Reshaping a nanobody against a CopG family transcriptional regulator

An arginine on a helix of the target, a CopG family transcriptional regulator, stands out in this site: it makes the salt bridge to the starting binder, a 122-residue nanobody. Every structure and binding effect described here is computed, and none is measured.

Target sequence: MRISKTFLAISLLVANMAVSAESKPIDIVVHRSPTCTCCGKWLEHLKENNFNVEDIVTNDVQSIKDKYGVTREMASCHTAIVDGYVVEGHVPANDIKTLLKAKPKVVGIAVPGMVNGSPGMEMGETKDPYKVMSFDRENHAKVFNSYEGTQ

Starting nanobody: QVQLVETGGGLVQAGGSLRLSCAASGNISSILSMGWYRQAPGKQRELVAAIFSRGYIIYADSVQGRFTISRDNAKNAVYLQMNSLTPEDTAVYFCNALIDDDSSSWYGQHYWGQGTQVTVSS

Structure prediction before any mutation:
């Protein structure tokens, strides 16, 4: 009759080794005009999503679009370059990440024009629907992703 | 400065057809794209079809093969021929356009119509 009292519960203090899924920031260069007020909110959206943003303010955004093959149909207020791809306008950060994983043979992806409800363009209670388009220099475009609106 | 006006909505029996029209007017330098979205009761507005200035076309999967988008560049107009209609096609249909109206040097502006009701009875 002997009760052995010593179970040392060695709690393995496994140091919480939750490796952050965001280990390396994505470098992106953004060209925008000094008058593009919504661009600032889009840059913050990128920074919140593990992008390292170089913000280049220029009075000649059109020459940047021409240099990188942004067609008039795809054009928006700002033009960004990431890993050789064009990201035109208020593209959601997750679509940029999908682009960089898939590495399709395109010029890039765009949200053409300015769309209420796209990242950095959340104006009021309503959101307009929009598409993220992939495109080539000949303005052949395909739907890359879709976002529903509330109006 | 730009106005889109939709016409051609109405009530139709299942299996029937309708043709929607949308004309753009105002300060238009060029039309970069035009298309149709729809919003069913209690749902969000979704793309139906779009046509781009260089002629390529997008359809939602749900309408592919039943709907045909076309345009008349001289009239700044877009059309949606809707065939084999079902009650699930019941919605307000909105015209959308991306238009170069000279308000920006770098990108076009989006315009929306007020919508036209399409009702498909079973």
């Amino acid at each position: 009759m002997r009760i052995s009292k010593t179970f040392l519960a060695i709690s393995l203090l496994v140091a919480n080794m939750a490796v952050s899924a965001e280990s390396k920031p994505i470098d992106i260069v953004v060209h925008r005009s000094p008058t593009c007020t919504c661009c600032g909110k889009w840059l913050e959206h990128l920074k919140e999503n593990n992008f390292n943003v170089e913000d280049i303010v220029t009075n000649d955004v059109q020459s940047i679009k021409d240099k990188y093959g942004v067609t008039r149909e795809m054009a928006s207020c700002h033009t960004a370059i990431v890993d050789g791809y064009v990201v035109e306008g208020h593209v959601p950060a997750n679509d940029i990440k999908t682009l960089l994983k898939a590495k399709p043979k395109v010029v890039g992806i765009a949200v053409p024009g300015m769309v209420n409800g796209s990242p950095g363009m959340e104006m009021g209670e309503t959101k307009d629907p929009y598409k993220v388009m992939s495109f080539d220099r000949e303005n052949h475009a395909k739907v890359f992703n879709s976002y529903e609106g509330t109006q | 400065q730009v106005q889109l006006v939709e016409t051609g909505g109405g009530l139709v029996q299942a299996g029937g057809s309708l043709r929607l029209s949308c004309a753009a007017s105002g300060n238009i330098s060029s039309i970069l794209s035009m298309g149709w979205y729809r919003q069913a009761p209690g749902k969000q507005r979704e793309l139906v079809a779009a046509i781009f200035s260089r002629g390529y076309i997008i359809y939602a999967d749900s309408v592919q093969g039943r709907f045909t988008i076309s345009r008349d560049n001289a009239k700044n107009a877009v059309y949606l021929q809707m065939n084999s209609l079902t009650p699930e096609d019941t919605a307000v249909y909105f015209c959308n356009a991306l238009i170069d109206d000279d308000s920006s040097s770098w990108y076009g502006q989006h315009y929306w119509g007020q919508g036209t009701q399409v009702t498909v009875s079973s």

Numbering runs sequentially along each chain, without an antibody scheme. Each round makes swaps in the working design, the best nanobody so far, and is judged against it.

Round 1 tries Y56F+I58W+Y107W. In CDR2, Tyr56 hydrogen-bonds to target Asn139 and Ile58 touches target Val143; in CDR3, Tyr107 rests on the target loops around Cys77 and Gly113. Does the combination hurt or help binding?

Prediction: It hurts badly, leaving no reliable binding pose. The lost hydroxyls or added bulk could be responsible, but no single swap can be blamed.

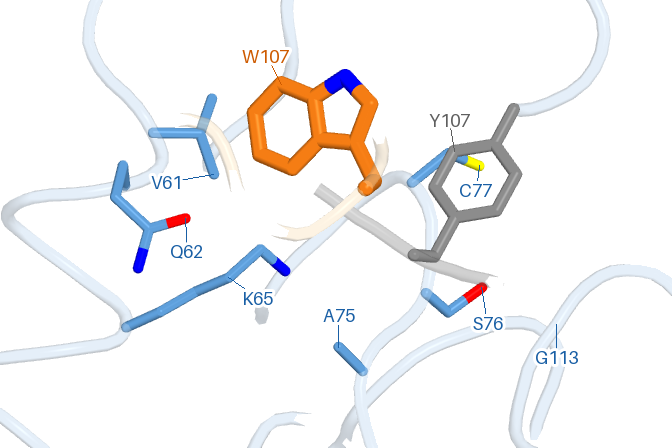
Y107W, with the old side chain gray, the new one orange, and target residues including Ser76, Cys77 and Gly113 blue. In every panel, a dashed line is a polar contact in that particular model; the discussion ignores those that don't recur across predictions.

Round 2 tries Y107H alone, replacing the tyrosine that lies against target Ala75, Ser76, Cys77, Gly113 and Met114. Would someone ordering this variant get a better or worse binder?

Prediction: Far worse, and the nanobody cannot be placed with confidence. Histidine's smaller, more polar ring probably covers these loops poorly.

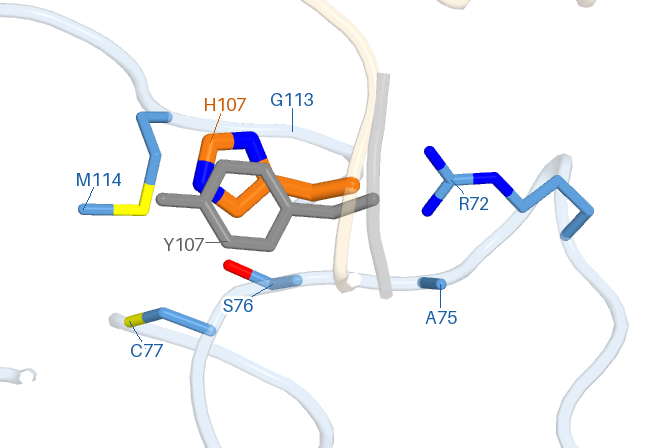
Y107H beside target Ser76, Cys77 and Met114.

In round 3, suppose L32F+L98P+S105K is swapped in. Leu32 in CDR1 touches target Arg72 and Glu73, while in CDR3 Leu98 grazes target Glu73, Pro112 and Gly113, and Ser105 grazes target Gln62 and Arg72. Would that be an upgrade?

Prediction: No, a large downgrade, with no convincing complex. Proline may distort CDR3, though the three effects cannot be separated.

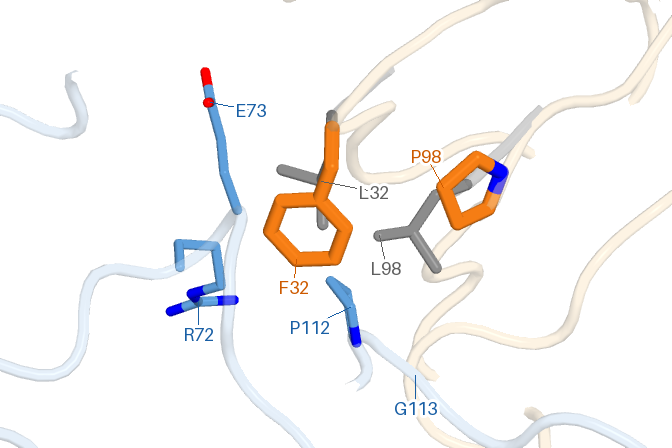
L32F+L98P laid onto the earlier pose, near target Arg72, Glu73 and Pro112.

Round 4 tries I58V, shortening the CDR2 residue that touches target Val143. Would this make the binder worse or better?

Prediction: Better, and I58V joins the working design. Valine keeps the Val143 contact with one carbon fewer, so a compact branched side chain may fit more comfortably.

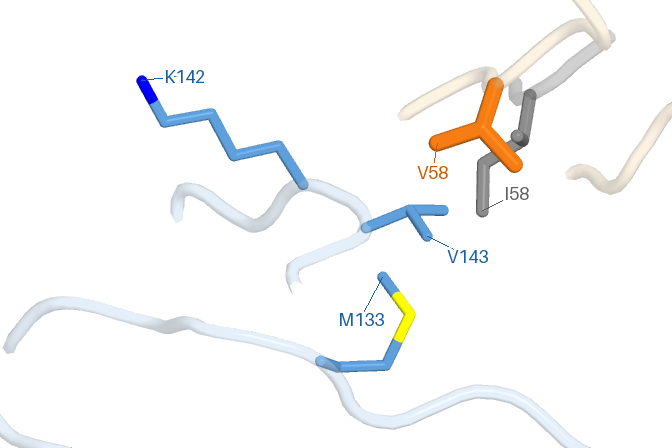
I58V beside target Met133, Lys142 and Val143.

Round 5 tries S30R in CDR1, where Ser30 has no lasting contact with the target. In which direction, if any, does binding move?

Prediction: Sharply downward, and no dependable pose emerges. Serine's contacts offer no explanation.

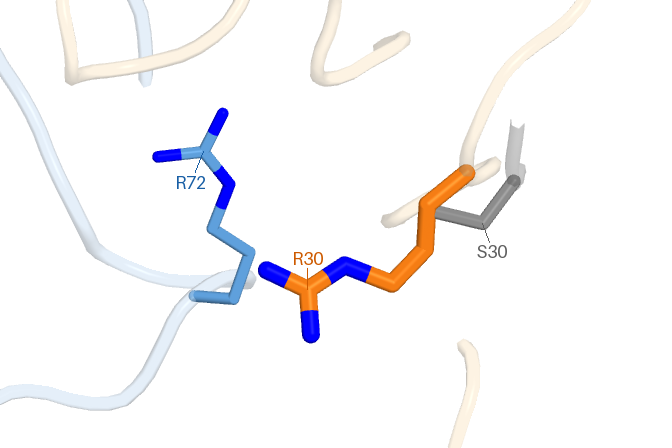
S30R laid onto the earlier pose, with target Arg72.

Round 6 tries S53T+D100V+Y107G. Ser53 in CDR2 hydrogen-bonds to target Glu73, Asp100 in CDR3 forms the salt bridge with target Arg72, and binder Tyr107 covers the target's Cys77 and Gly113 loops. Does this weaken or strengthen the grip?

Prediction: It weakens it greatly, leaving the placement uncertain. Losing both a charge and a large ring is plausibly costly, but each swap's share is unknown.

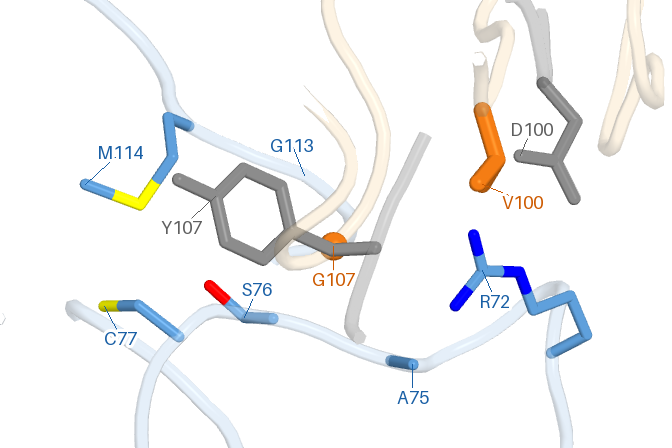
D100V+Y107G laid onto the earlier pose, near target Arg72, Cys77 and Met114.

Round 7 tries W106L in CDR3. Trp106 leans on target Ser33, Val61, Gln62 and Lys65, and its backbone hydrogen-bonds to target Arg72. Does the swap hurt or help?

Prediction: It helps, and W106L is carried forward. Leucine gives up Ser33 but keeps the other contacts, including the backbone bond. A smaller hydrophobic group may sit more easily against this helical surface.

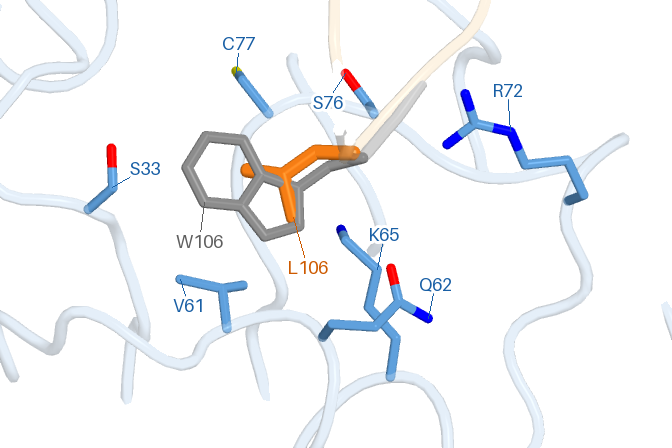
W106L beside target Val61, Gln62, Lys65 and Arg72.

Round 8 repeats S30R on the updated working design, whose Ser30 still lacks a steady target partner. Does this variant bind better or worse?

Prediction: Far worse. Arg30 finds no partner either, and the pose shifts: binder Leu32 leaves target Glu73, and framework Tyr37 loses its hydrogen bond to target Lys131. Both attempts suggest that arginine here disturbs the interface indirectly.

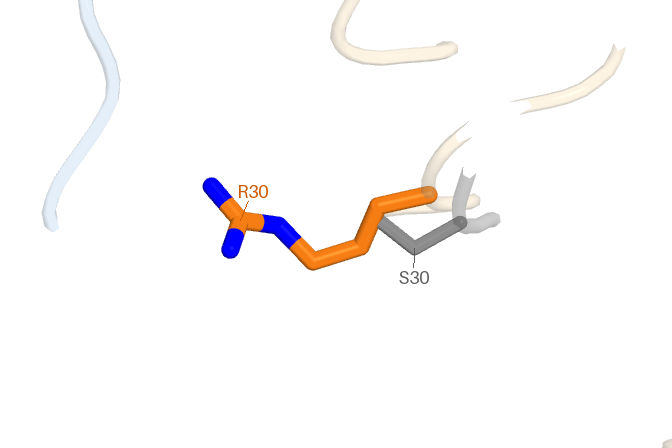
S30R, with the old binder laid onto the new pose and no target residue near enough to draw.

In round 9, suppose L98F replaces the CDR3 leucine that only brushes target Glu73, Pro112 and Gly113. Is that an upgrade?

Prediction: No, a steep downgrade, without a trustworthy pose. Light contact need not mean spare room, and the rigid ring may crowd this spot.

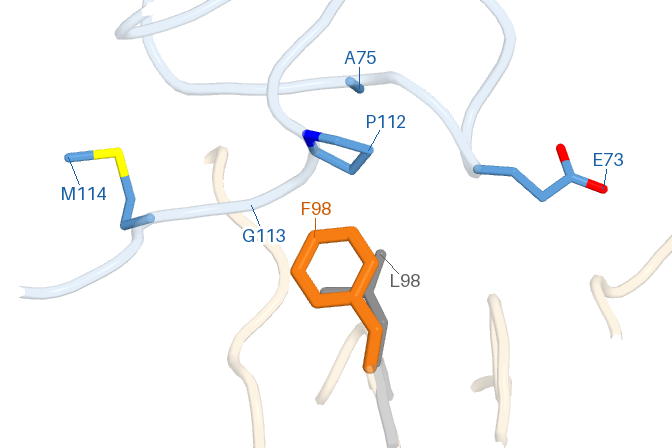
L98F laid onto the earlier pose, near target Glu73, Pro112 and Gly113.

Round 10 tries V58M, lengthening the CDR2 side chain that meets target Val143. Would binding become worse or better?

Prediction: Much worse, with no well-defined complex. Together with valine's advantage over isoleucine, this suggests that space here is limited.

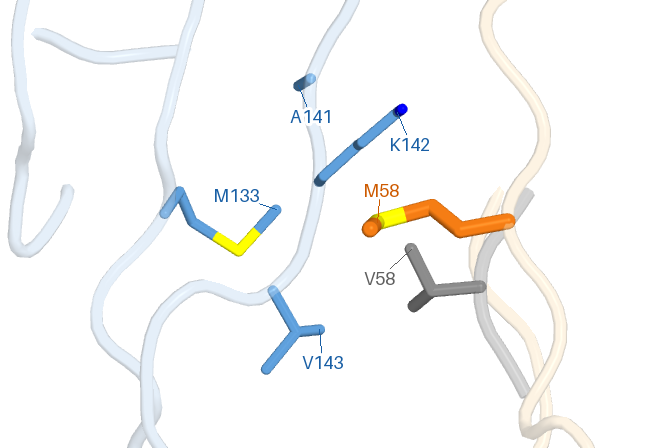
V58M beside target Met133, Ala141 and Val143.

Round 11 tries G108W in CDR3, where Gly108 skims target Arg72, Gly113 and Met114. Which way, if at all, does binding shift?

Prediction: Steeply downward, and the nanobody finds no settled position. Tryptophan may be too large, or the loop may need glycine's backbone freedom.

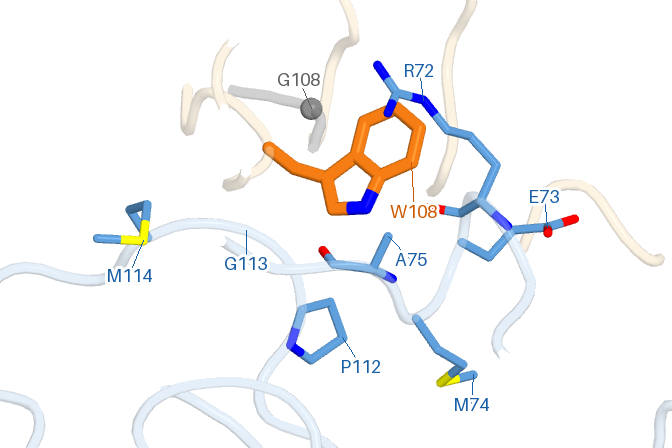
G108W laid onto the earlier pose, near target Arg72, Gly113 and Met114.

Round 12 tries R54L in CDR2. Arg54 forms a salt bridge with target Glu73 and a hydrogen bond with target Asn139. Does the swap weaken or strengthen the grip?

Prediction: Neither; the grip is essentially unchanged, and the working design keeps Arg54. Leucine rests against target Thr71 and Glu73 and bonds to Glu73 through its backbone, which may offset the lost interactions.

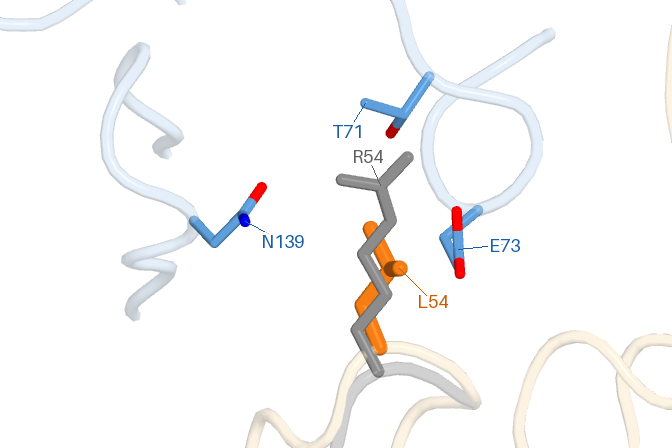
R54L beside target Thr71, Glu73 and Asn139.

Round 13 tries D100I, replacing the CDR3 aspartate paired with target Arg72. Does it hurt or help?

Prediction: It hurts greatly. Isoleucine scarcely reaches Arg72, and the backbones of binder Ser104 and Ser105 lose their hydrogen bonds to it too. New contacts from binder Ser53 and Tyr107 do not compensate. The aspartate probably holds the arginine where the rest of the loop can engage it.

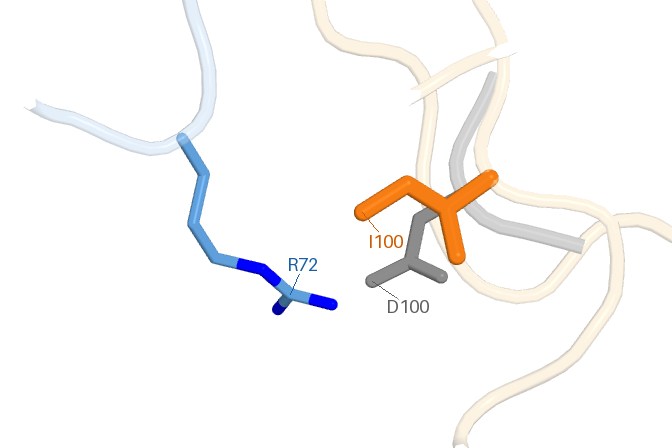
D100I beside target Arg72.

Round 14 tries F52Y+Y56W+Q109M. In CDR2, Phe52 touches target Met74 and Met133, and Tyr56 now touches only target Ala141; Gln109 in CDR3 has no steady partner. For someone weighing an order, does this variant bind better or worse?

Prediction: Better, and all three swaps are kept. Tyr52 meets target Glu73 and Met133. Trp56 spreads over target Glu73, Met74, Asn139, His140 and Ala141 and hydrogen-bonds to the Asn139 backbone, while Met109 makes no lasting contact. The broad indole, with its NH donor, is a plausible contributor, but no variant isolates it.

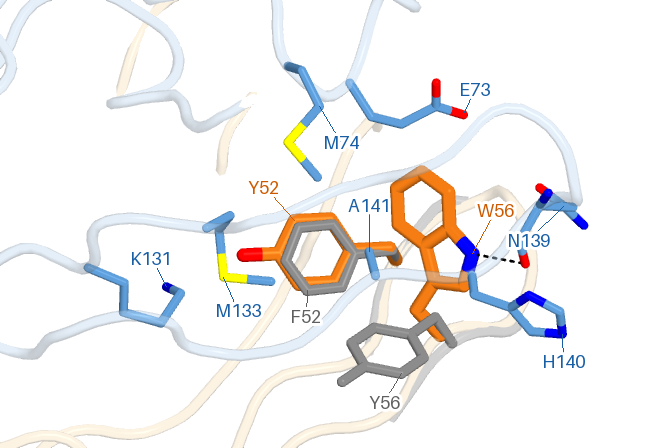
F52Y+Y56W among target Glu73, Met74, Met133 and Asn139.

In round 15, suppose L98Y goes in where the CDR3 leucine lightly touches target Glu73, Pro112 and Gly113. Would that upgrade binding?

Prediction: No, a downgrade, even though tyrosine presses on all three and hydrogen-bonds to the backbones of target Ala75 and Gly113. These contacts do not explain the drop. As with phenylalanine, fitting a ring here may cost more than it returns.

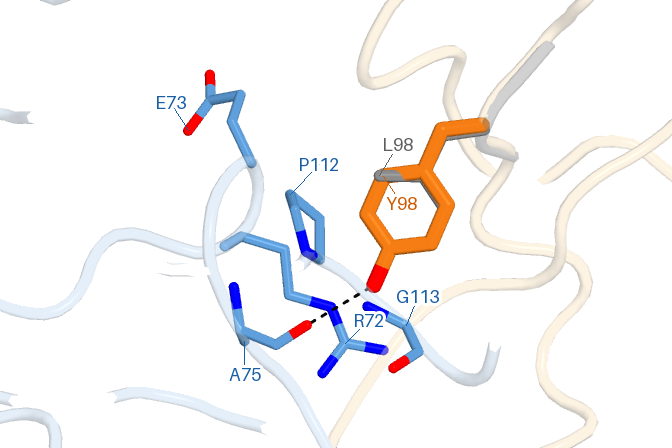
L98Y beside target Glu73, Ala75, Pro112 and Gly113.

Round 16 tries R54H in CDR2, where Arg54 now lies against target Thr71 and Glu73. Would the binder be worse or better for it?

Prediction: Far worse. Histidine hydrogen-bonds to Glu73 but leaves Thr71, and binder Trp56 loses its Glu73 contact. Since leucine is tolerated in an earlier design, aliphatic packing may matter more here than charge.

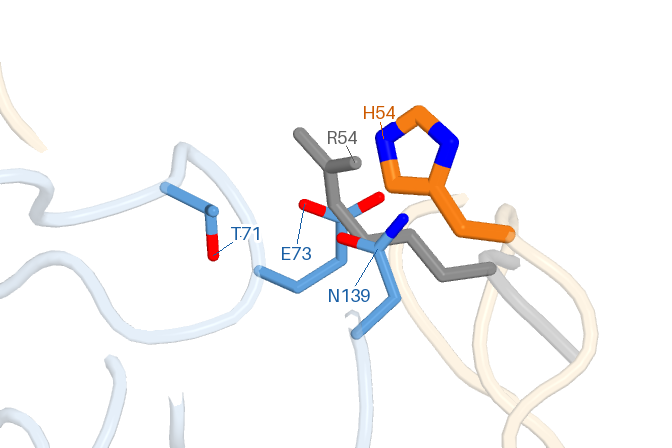
R54H beside target Thr71, Glu73 and Asn139.

Round 17 tries L32I at the CDR1 leucine that rests on target Arg72 and Glu73. In which direction, if any, does binding go?

Prediction: Sharply downward. Isoleucine touches the same residues, so local contacts do not explain it. Framework Arg45 loses a backbone hydrogen bond to target Gly149, and binder Trp56 leaves target His140, hinting that the altered branching nudges the wider interface.

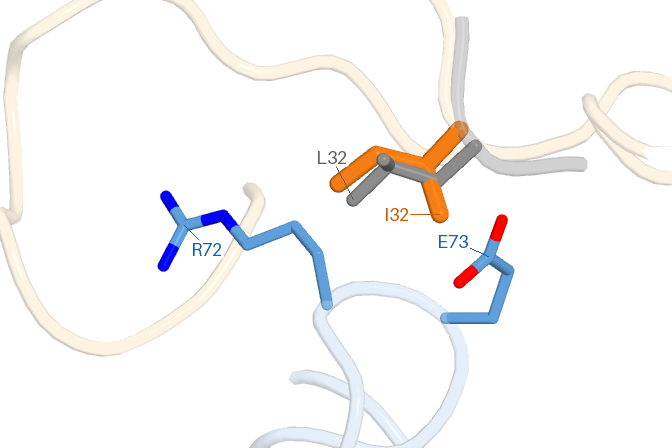
L32I beside target Arg72 and Glu73.

The best design overall is the one from round 14, carrying F52Y+Y56W+I58V+W106L+Q109M. It is predicted to bind far better than the start, with a confidently modelled interface.

Final nanobody: QVQLVETGGGLVQAGGSLRLSCAASGNISSILSMGWYRQAPGKQRELVAAIYSRGWIVYADSVQGRFTISRDNAKNAVYLQMNSLTPEDTAVYFCNALIDDDSSSLYGMHYWGQGTQVTVSS

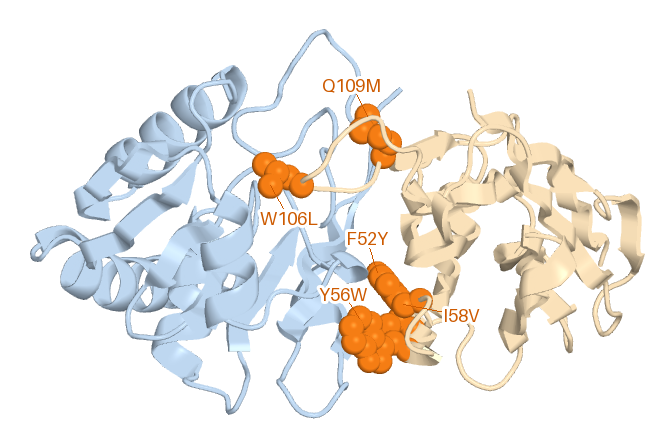
The whole final complex, with the target pale blue, the binder pale orange and side chains that differ from the start as orange spheres.

What does this target want from a binder? The predictions favor a CDR3 gathered around target Arg72, with Asp100 supplying the negative charge and the backbone of binder residues 104 to 107 supplying hydrogen bonds. They favor Tyr107 against the target's Cys77 and Gly113 loops, leucine at binder positions 32 and 106, and a compact valine at 58 against target Val143. In CDR2, aromatic Tyr52 and Trp56 span target Glu73, Met133 and the Asn139 loop, though their support comes only as a set with Met109. Binder position 54 appears to accept arginine or leucine.

The predictions disfavor rings at the binder's lightly touching positions 98 and 108, histidine at 54 or 107, a long side chain at 58, a hydrophobic replacement for Asp100, isoleucine at 32 and arginine at 30. In these models, a side chain's fit seems to matter more than how much of the target it touches.